# Reading the interface between a minibinder and a DUF995 protein

The target was a DUF995 domain-containing protein from Paracoccaceae, and the sequence used may represent a single domain. Its binding site combined strands rich in aromatic and aliphatic side chains, the loops around them, and a hydrophobic helical stretch near the N-terminus.

Target sequence: MRRSDLAMLLAAIMLLPAASQPGTVDRLAQARDIPVEEWRDMAMGRTLTYRFNGELWAYEHYFPGTNAVVLQLYDGTCMQGTWDYHAPLYCFHWEGQTPSCFRHTRLGSEILIIETLEGQDTTMTQEMTGVGDQPVSCGPPITS

The starting design, a helical minibinder of 64 residues: NEELNRLIDEIFPEKGDRFFLRFLLEMFMRRLEEREEGGSEEIEEDIESIEQMLIFLLERAARQ

Co-folded model of the target and the binder:
Amino acid sequence: MRRSDLAMLLAAIMLLPAASQPGTVDRLAQARDIPVEEWRDMAMGRTLTYRFNGELWAYEHYFPGTNAVVLQLYDGTCMQGTWDYHAPLYCFHWEGQTPSCFRHTRLGSEILIIETLEGQDTTMTQEMTGVGDQPVSCGPPITS
Amino acid sequence: NEELNRLIDEIFPEKGDRFFLRFLLEMFMRRLEEREEGGSEEIEEDIESIEQMLIFLLERAARQ
């Protein structure tokens, strides 16, 4: 991508009208928080798949017996960290970054991950679409 | 794309945000190409959703 193409893309994005999505906000208001016990039962020792708009964003592997996680992004990059829970928020502490906090919710058959900012829901939502037993293709575990 | 990576690094100090921006831009460019080849309501909805995520991410970076 040329620099002029990038500059035009960024400028065009900034000129787009801000669109309200009242239906999305109303739908998310019906989402029910997943209790931490349920989340641990599903995730420990397993790998969760996350998508935005149906596109693979990341795999996340939970290490049993600890709160250690590893995130493998869509491009193969790995990030290591830990998580904690302060109801209703699941907060992830990635190395070298400020914490990222989310509500983990169910809405019908979907598991929706809603990013929060200062304890408030944002419109940034991803979907957890699968759970598998295979570990991610990352380096040694961070829990040693 | 060295210039793009340098611009991203300057605007987004958080590593996770830089990877997410690149992910969104790649998805956006792919959808724009698909629209040129033959648009659909799904493609237009995806483009709009990605645009809103990009705006949100840029606004968050501006606050930092």
């Amino acid at each position: 991508m040329r620099r002029s193409d990038l500059a035009m893309l960024l400028a065009a994005i900034m000129l787009l009208p801000a669109a309200s999505q009242p239906g999305t906000v109303d739908r998310l208001a019906q989402a029910r928080d997943i209790p931490v016990e349920e989340w641990r039962d599903m995730a420990m020792g397993r790998t969760l798949t996350y998508r935005f708009n149906g596109e693979l964003w990341a795999y996340e592997h939970y290490f049993p017996g600890t709160n250690a996680v590893v995130l493998q992004l869509y491009d193969g990059t790995c990030m290591q960290g830990t998580w904690d829970y302060h109801a209703p928020l699941y907060c992830f502490h990635w190395e070298g970054q400020t914490p990222s906090c989310f509500r983990h919710t169910r809405l019908g058959s979907e598991i929706l991950i809603i990013e929060t900012l200062e304890g408030q829901d944002t419109t940034m939502t991803q979907e957890m679409t699968g759970v598998g037993d295979q570990p991610v293709s990352c380096g040694p575990p961070i829990t040693s | 794309n060295e210039e793009l990576n340098r611009l991203i690094d300057e605007i987004f100090p958080e590593k996770g945000d830089r990877f997410f921006l690149r992910f969104l831009l790649e998805m956006f460019m792919r959808r724009l190409e698909e629209r040129e080849e033959g648009g659909s309501e799904e493609i237009e909805e995806d483009i709009e959703s990605i645009e809103q995520m990009l705006i949100f991410l840029l606004e968050r970076a501006a606050r930092q």

All structures and changes in binding described here were computed, with nothing measured in the lab. Each trial altered the best design so far, called the reference, and was compared with it.

In the starting model, the binder's second helix laid Phe19, Phe20 and Phe23 across the target's strands. Its third helix reached target Ile13, Phe52 and Met124, while its first touched target Leu6.

## The third helix beside target Met124

In trial 1, when phenylalanine 56 was changed to tryptophan, predicted binding improved. The phenylalanine had rested against target Thr122 and Met124. Tryptophan kept the Met124 contact, reached target Glu115 and formed a hydrogen bond with Thr122, although binder Arg60 lost its salt bridge to Glu115. A larger ring with a polar group may have suited this partly polar patch. The variant became the reference.

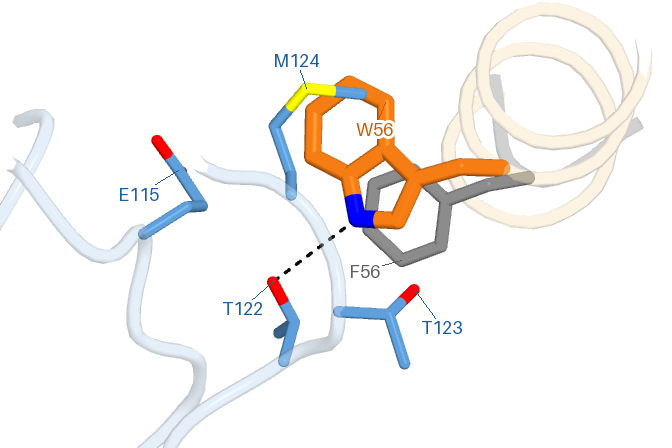
Phenylalanine 56 (old side chain, gray) to tryptophan (new, orange), with target Glu115, Thr122, Thr123 and Met124 in blue. These views use one predicted model apiece and draw its polar contacts as dashes; the text follows the consensus of the predictions, so the two can differ.

## The turn into the second helix

Trial 2, lysine 15 to threonine, left predicted affinity about where it was. Both residues only grazed target Gln97, so there was probably little at this position to lose. The reference kept its lysine.

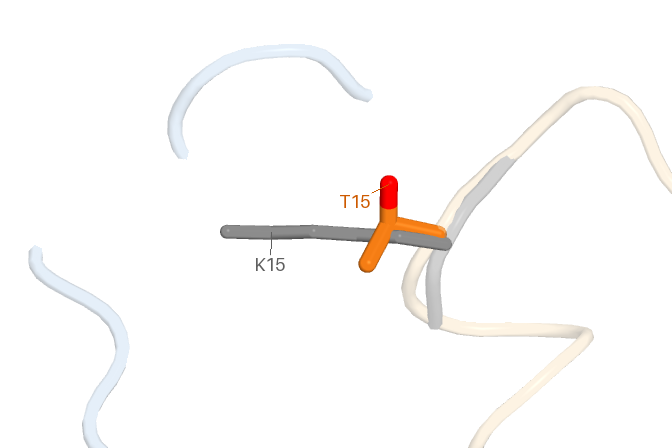
Lysine 15 to threonine, with the old binder overlaid on the new pose and no target residue near enough to draw.

The complex in trial 3, carrying glutamate 14 to glycine, was predicted to be far weaker than the reference. From the binder's loop, the glutamate had made hydrogen bonds to both the backbone and side chain of target Thr98. Glycine held no steady contact, suggesting that the loop had lost an anchor. New salt bridges from binder Arg60 and Arg63 did not compensate, and the substitution was dropped.

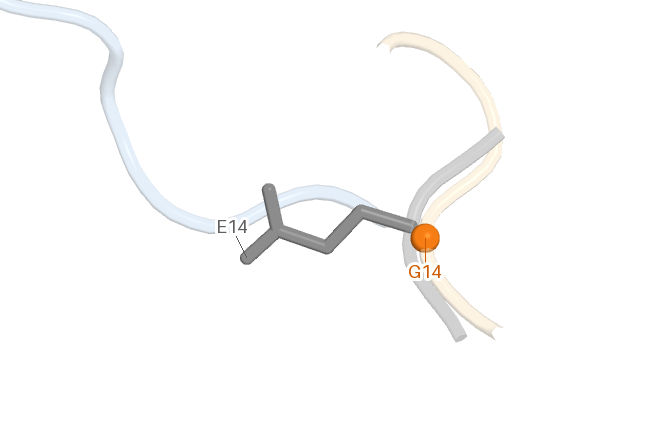
Glutamate 14 to glycine, with the old binder overlaid on the new pose and no target residue within drawing range.

## The second helix across the strands

With phenylalanine 23 to glutamate in trial 4, modelled binding got much worse. The ring had nestled among target Phe52, Glu55, Leu56, Trp57 and Tyr74. The variant could not be placed reliably, so its contacts were unknown, but burying a negative charge among aromatic rings and beside another glutamate would probably be costly. Phe23 stayed.

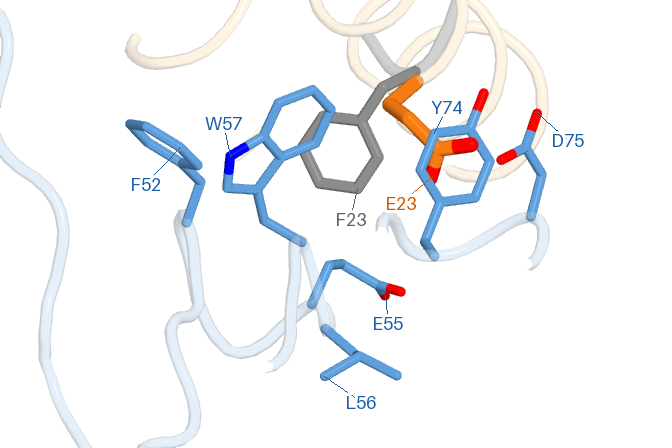
Phenylalanine 23 to glutamate, overlaid on the earlier pose beside target Phe52, Glu55, Leu56, Trp57, Tyr74 and Asp75.

Trial 5 combined phenylalanine 19 to isoleucine, phenylalanine 20 to methionine and glutamate 26 to proline, and it weakened predicted affinity. In a shifted pose, Ile19 added contacts with target Trp57 and Tyr74, while Met20 kept Trp57 but lost target Phe52 and Met124. Position 26 went from brushing Tyr74 to having no steady partner. Proline lacks the backbone hydrogen a helix needs and may have distorted this one, but its effect was not isolated. The set was discarded.

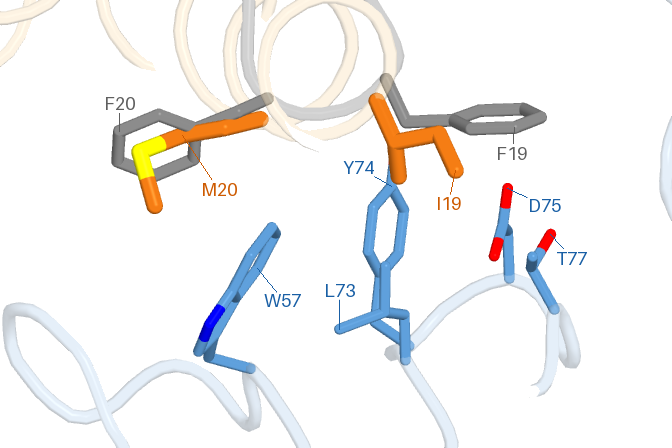
Phenylalanine 19 to isoleucine and phenylalanine 20 to methionine, overlaid in the new pose near target Trp57, Leu73, Tyr74 and Thr77.

The trial 6 variant, arginine 22 to asparagine, was computed to bind about as tightly as the reference. Arginine had offered a hydrogen bond to target Tyr74 and a salt bridge to target Asp75, whereas asparagine scarcely reached Tyr74. Those bonds apparently added little, perhaps because water competes for such partners. The reference was unchanged.

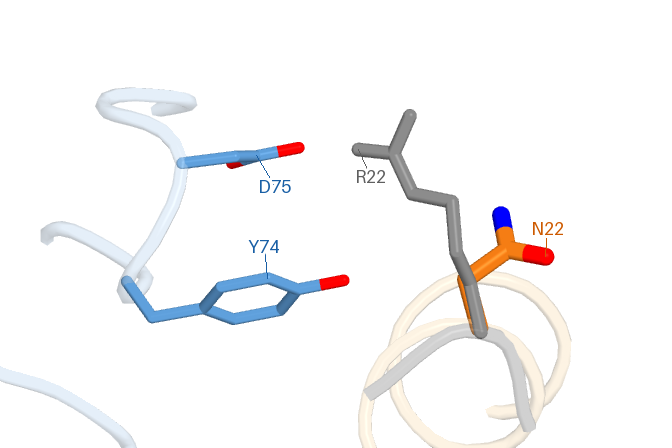
Arginine 22 to asparagine beside target Tyr74 and Asp75.

When trial 7 changed arginine 22 to aspartate, serine 49 to asparagine and isoleucine 50 to lysine, predicted binding fell sharply. In the reference, Arg22 had paired with target Asp75, while on the third helix Ser49 had hydrogen-bonded to target Asn53 and Ile50 had skimmed it. No dependable pose emerged for the variant. Aspartate might have repelled Asp75 in a way neutral asparagine had not, though either accompanying substitution could also have done harm. None was kept.

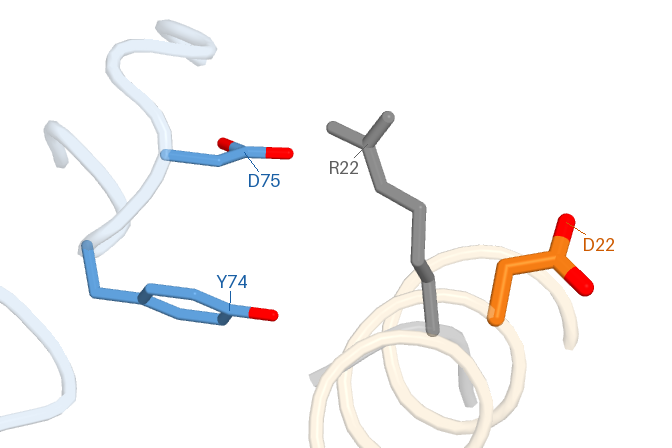
Arginine 22 to aspartate, shown with target Tyr74 and Asp75.

Trial 8, with glutamate 14 to glutamine, glutamate 26 to tyrosine and methionine 27 to alanine, greatly reduced predicted affinity. The binder moved, and Tyr26 settled against target Tyr74. However, Gln14 lost the hydrogen bonds to target Thr98, and Ala27 hardly reached target Glu55, where methionine had packed. The detached loop echoed the glycine variant, but blame could not be assigned to one substitution. The reference stood.

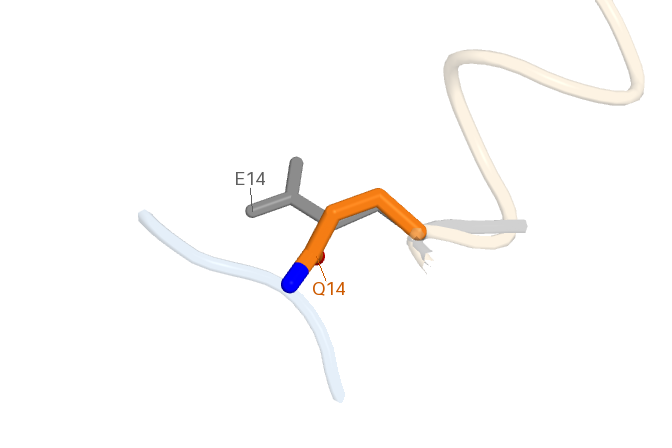
Glutamate 14 to glutamine, with the old binder overlaid on the new pose and no target residue close enough to show.

In trial 9, the complex with methionine 27 to tyrosine was predicted to hold far less tightly. Tyrosine still lay against target Glu55, but the pose shifted and binder Trp56 lost its hydrogen bond to target Thr122. The rigid ring may have fitted poorly where a flexible chain had sat, and methionine was retained.

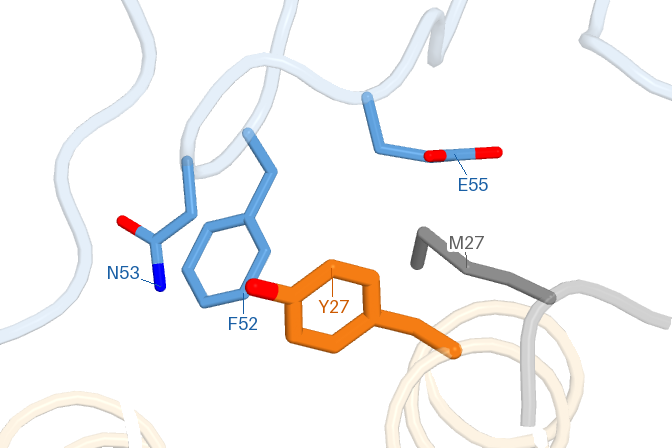
Methionine 27 to tyrosine near target Phe52, Asn53 and Glu55.

## Around target Trp57 and Phe52

As for glycine 16 to leucine in trial 10, predicted binding got better. Near the start of the second helix, glycine had contributed only a backbone hydrogen bond to target Gln97. Leucine preserved it and added packing against target Trp57, Leu73 and Met79, probably covering hydrophobic surface that glycine had left unused. This variant, carrying Leu16 and Trp56, became the reference.

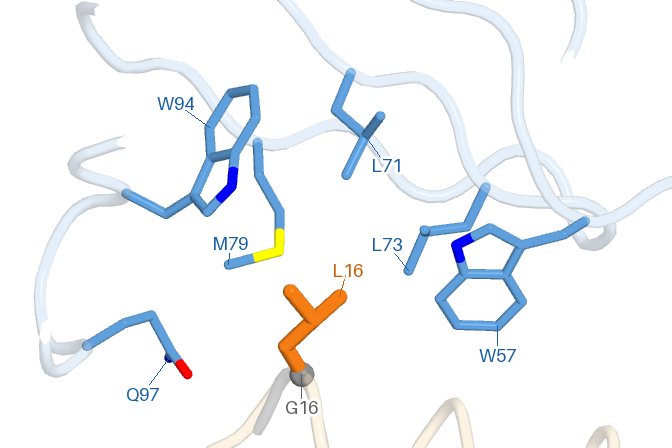
Glycine 16 to leucine, overlaid in the new pose among target Trp57, Leu71, Leu73, Met79, Trp94 and Gln97.

Trial 11 brought together phenylalanine 19 to isoleucine, phenylalanine 20 to methionine and leucine 21 to phenylalanine, and it raised predicted affinity. Ile19 kept target Leu73 and Thr77 while trading Asp75 for Trp57 and Tyr74. Met20 retained the old ring's target partners, Phe52, Trp57 and Met124, and Phe21 lightly touched target Leu10, where leucine had made no steady contact. Binder Leu24 and Met27 also gained contact with Phe52. All three substitutions entered the reference.

The same Ile19 and Met20 had belonged to a losing variant in trial 5, alongside Pro26 and without Leu16 or Phe21. A combination's result therefore said little about any single member.

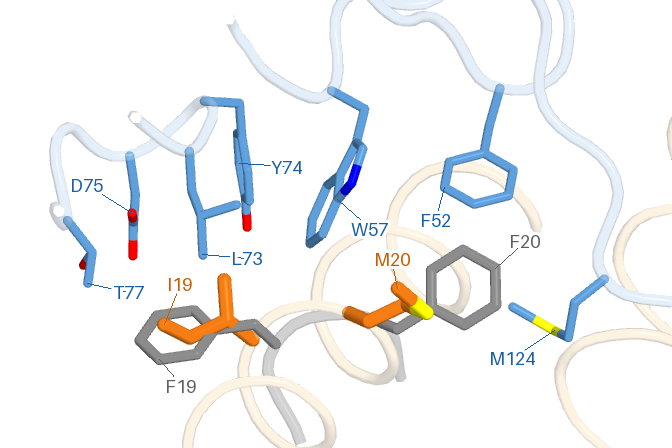
Phenylalanine 19 to isoleucine and phenylalanine 20 to methionine, with target Phe52, Trp57, Leu73, Tyr74, Thr77 and Met124.

The trial 12 variant, with aspartate 17 to glutamate, leucine 24 to glutamate and glutamate 26 to lysine, was expected to bind much more weakly than the reference. Position 17 still had no steady partner, and position 26 still only grazed target Tyr74. Glu24 gained a hydrogen bond to target Asn53 but put a charge against target Phe52, where leucine had been. The pose shifted, and binder Glu14 and Lys15 lost their bonds to target Gln97. Partial burial of that charge was a plausible but unproven cause, and the set was dropped.

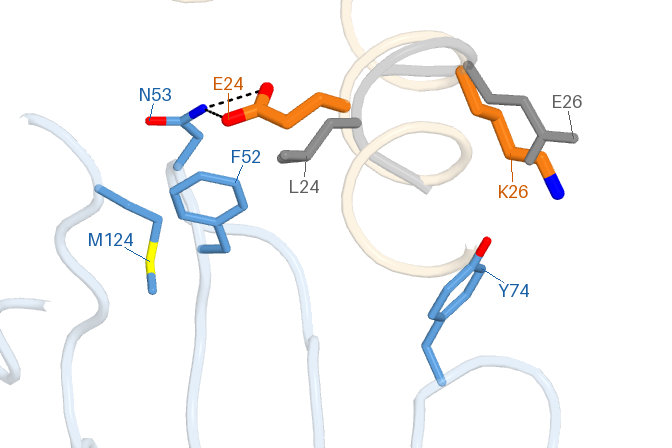
Leucine 24 to glutamate and glutamate 26 to lysine, with target Phe52, Asn53, Tyr74 and Met124.

## The helix end near target Gln97

When it came to leucine 16 to methionine in trial 13, modelled binding stayed roughly level. Methionine kept target Met79 and exchanged target Trp57 and Leu73 for Leu71 and Trp94. The patch seemed to accept either hydrophobic chain, and Leu16 remained.

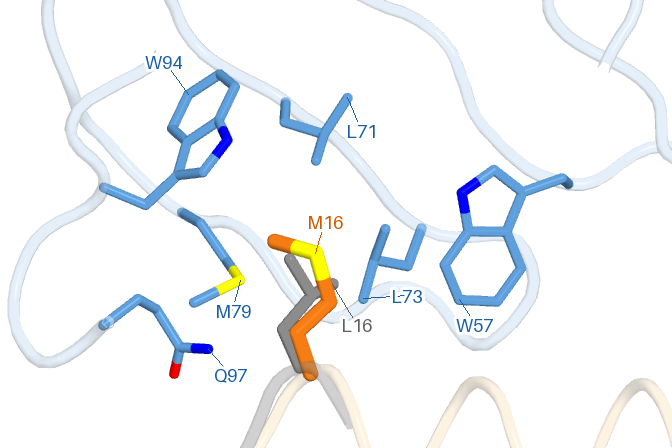
Leucine 16 to methionine among target Trp57, Leu71, Leu73, Met79, Trp94 and Gln97.

Trial 14, lysine 15 to arginine, made no clear difference to predicted affinity. Both residues bonded to target Gln97 through their backbone. Together with the threonine result, this suggested that the side chain mattered little. The reference again kept lysine.

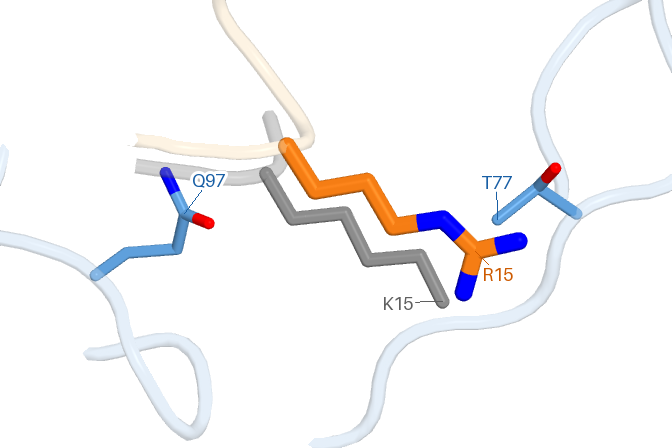
Lysine 15 to arginine near target Thr77 and Gln97.

## Along the third helix

The complex in trial 15, bearing leucine 58 to lysine, was predicted to be much less tight. Leucine had lain against Leu10 and Met14 on the target's helix, and lysine kept only Met14. Farther away, the binder's hydrogen bonds to target Gln97 disappeared. A charged group probably suited this greasy surface poorly, despite new contacts elsewhere along the third helix. Leu58 stayed.

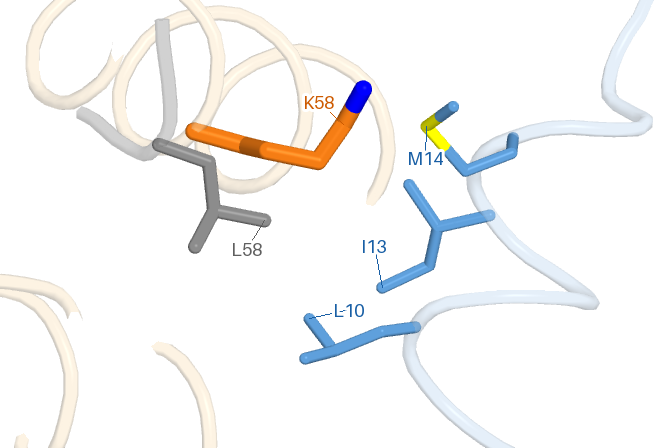
Leucine 58 to lysine beside target Leu10, Ile13 and Met14.

With tryptophan 56 to tyrosine in trial 16, computed binding remained about the same. Tyrosine kept the packing against target Thr122 and Met124, gave up target Leu117 and hydrogen-bonded to target Glu115. Either aromatic ring with a hydrogen bond donor appeared to serve, and tryptophan was retained.

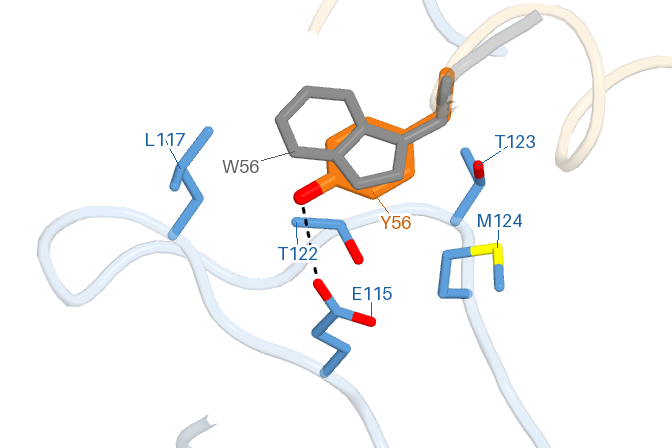
Tryptophan 56 to tyrosine with target Glu115, Leu117, Thr122, Thr123 and Met124.

## What the target asked of a binder

The best design in the series was the trial 11 variant, which differed from the start by Leu16, Ile19, Met20, Phe21 and Trp56. It ranked far above the starting design in predicted binding, and its interface was modelled with confidence.

Final sequence: NEELNRLIDEIFPEKLDRIMFRFLLEMFMRRLEEREEGGSEEIEEDIESIEQMLIWLLERAARQ

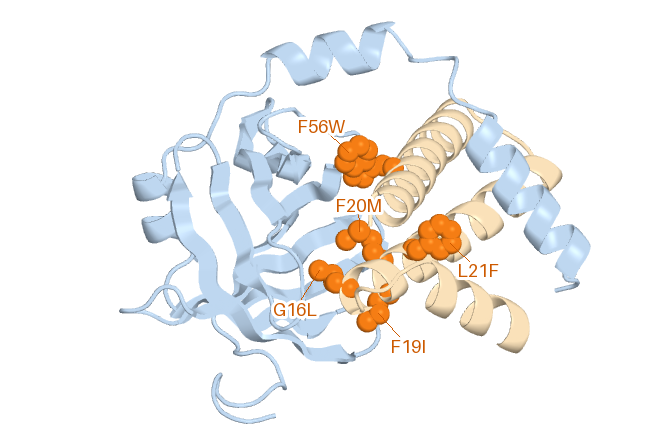
The whole final complex, with the target in pale blue, the binder in pale orange and side chains that differ from the start as orange spheres.

The predictions favored a hydrophobic face on the binder's second helix, covering target Phe52, Trp57, Leu73 and Met79. That meant leucine or methionine at 16, phenylalanine at 23 and flexible methionine at 27, with Ile19, Met20 and Leu24 supported only by contacts and combined trials. On the third helix, they favored tryptophan or tyrosine at 56 near target Met124, and leucine at 58 against the target's helix.

Among the binder's polar residues tested, Glu14 mattered most clearly, apparently by tying its loop to target Thr98. Position 15 tolerated threonine or arginine, and position 22 tolerated asparagine. The predictions weighed against removing Glu14, placing tyrosine at 27, or introducing charge at 23 or 58. Less certainly, since these came only in combinations, they also argued against an acid at 22 or 24 and a proline within the second helix.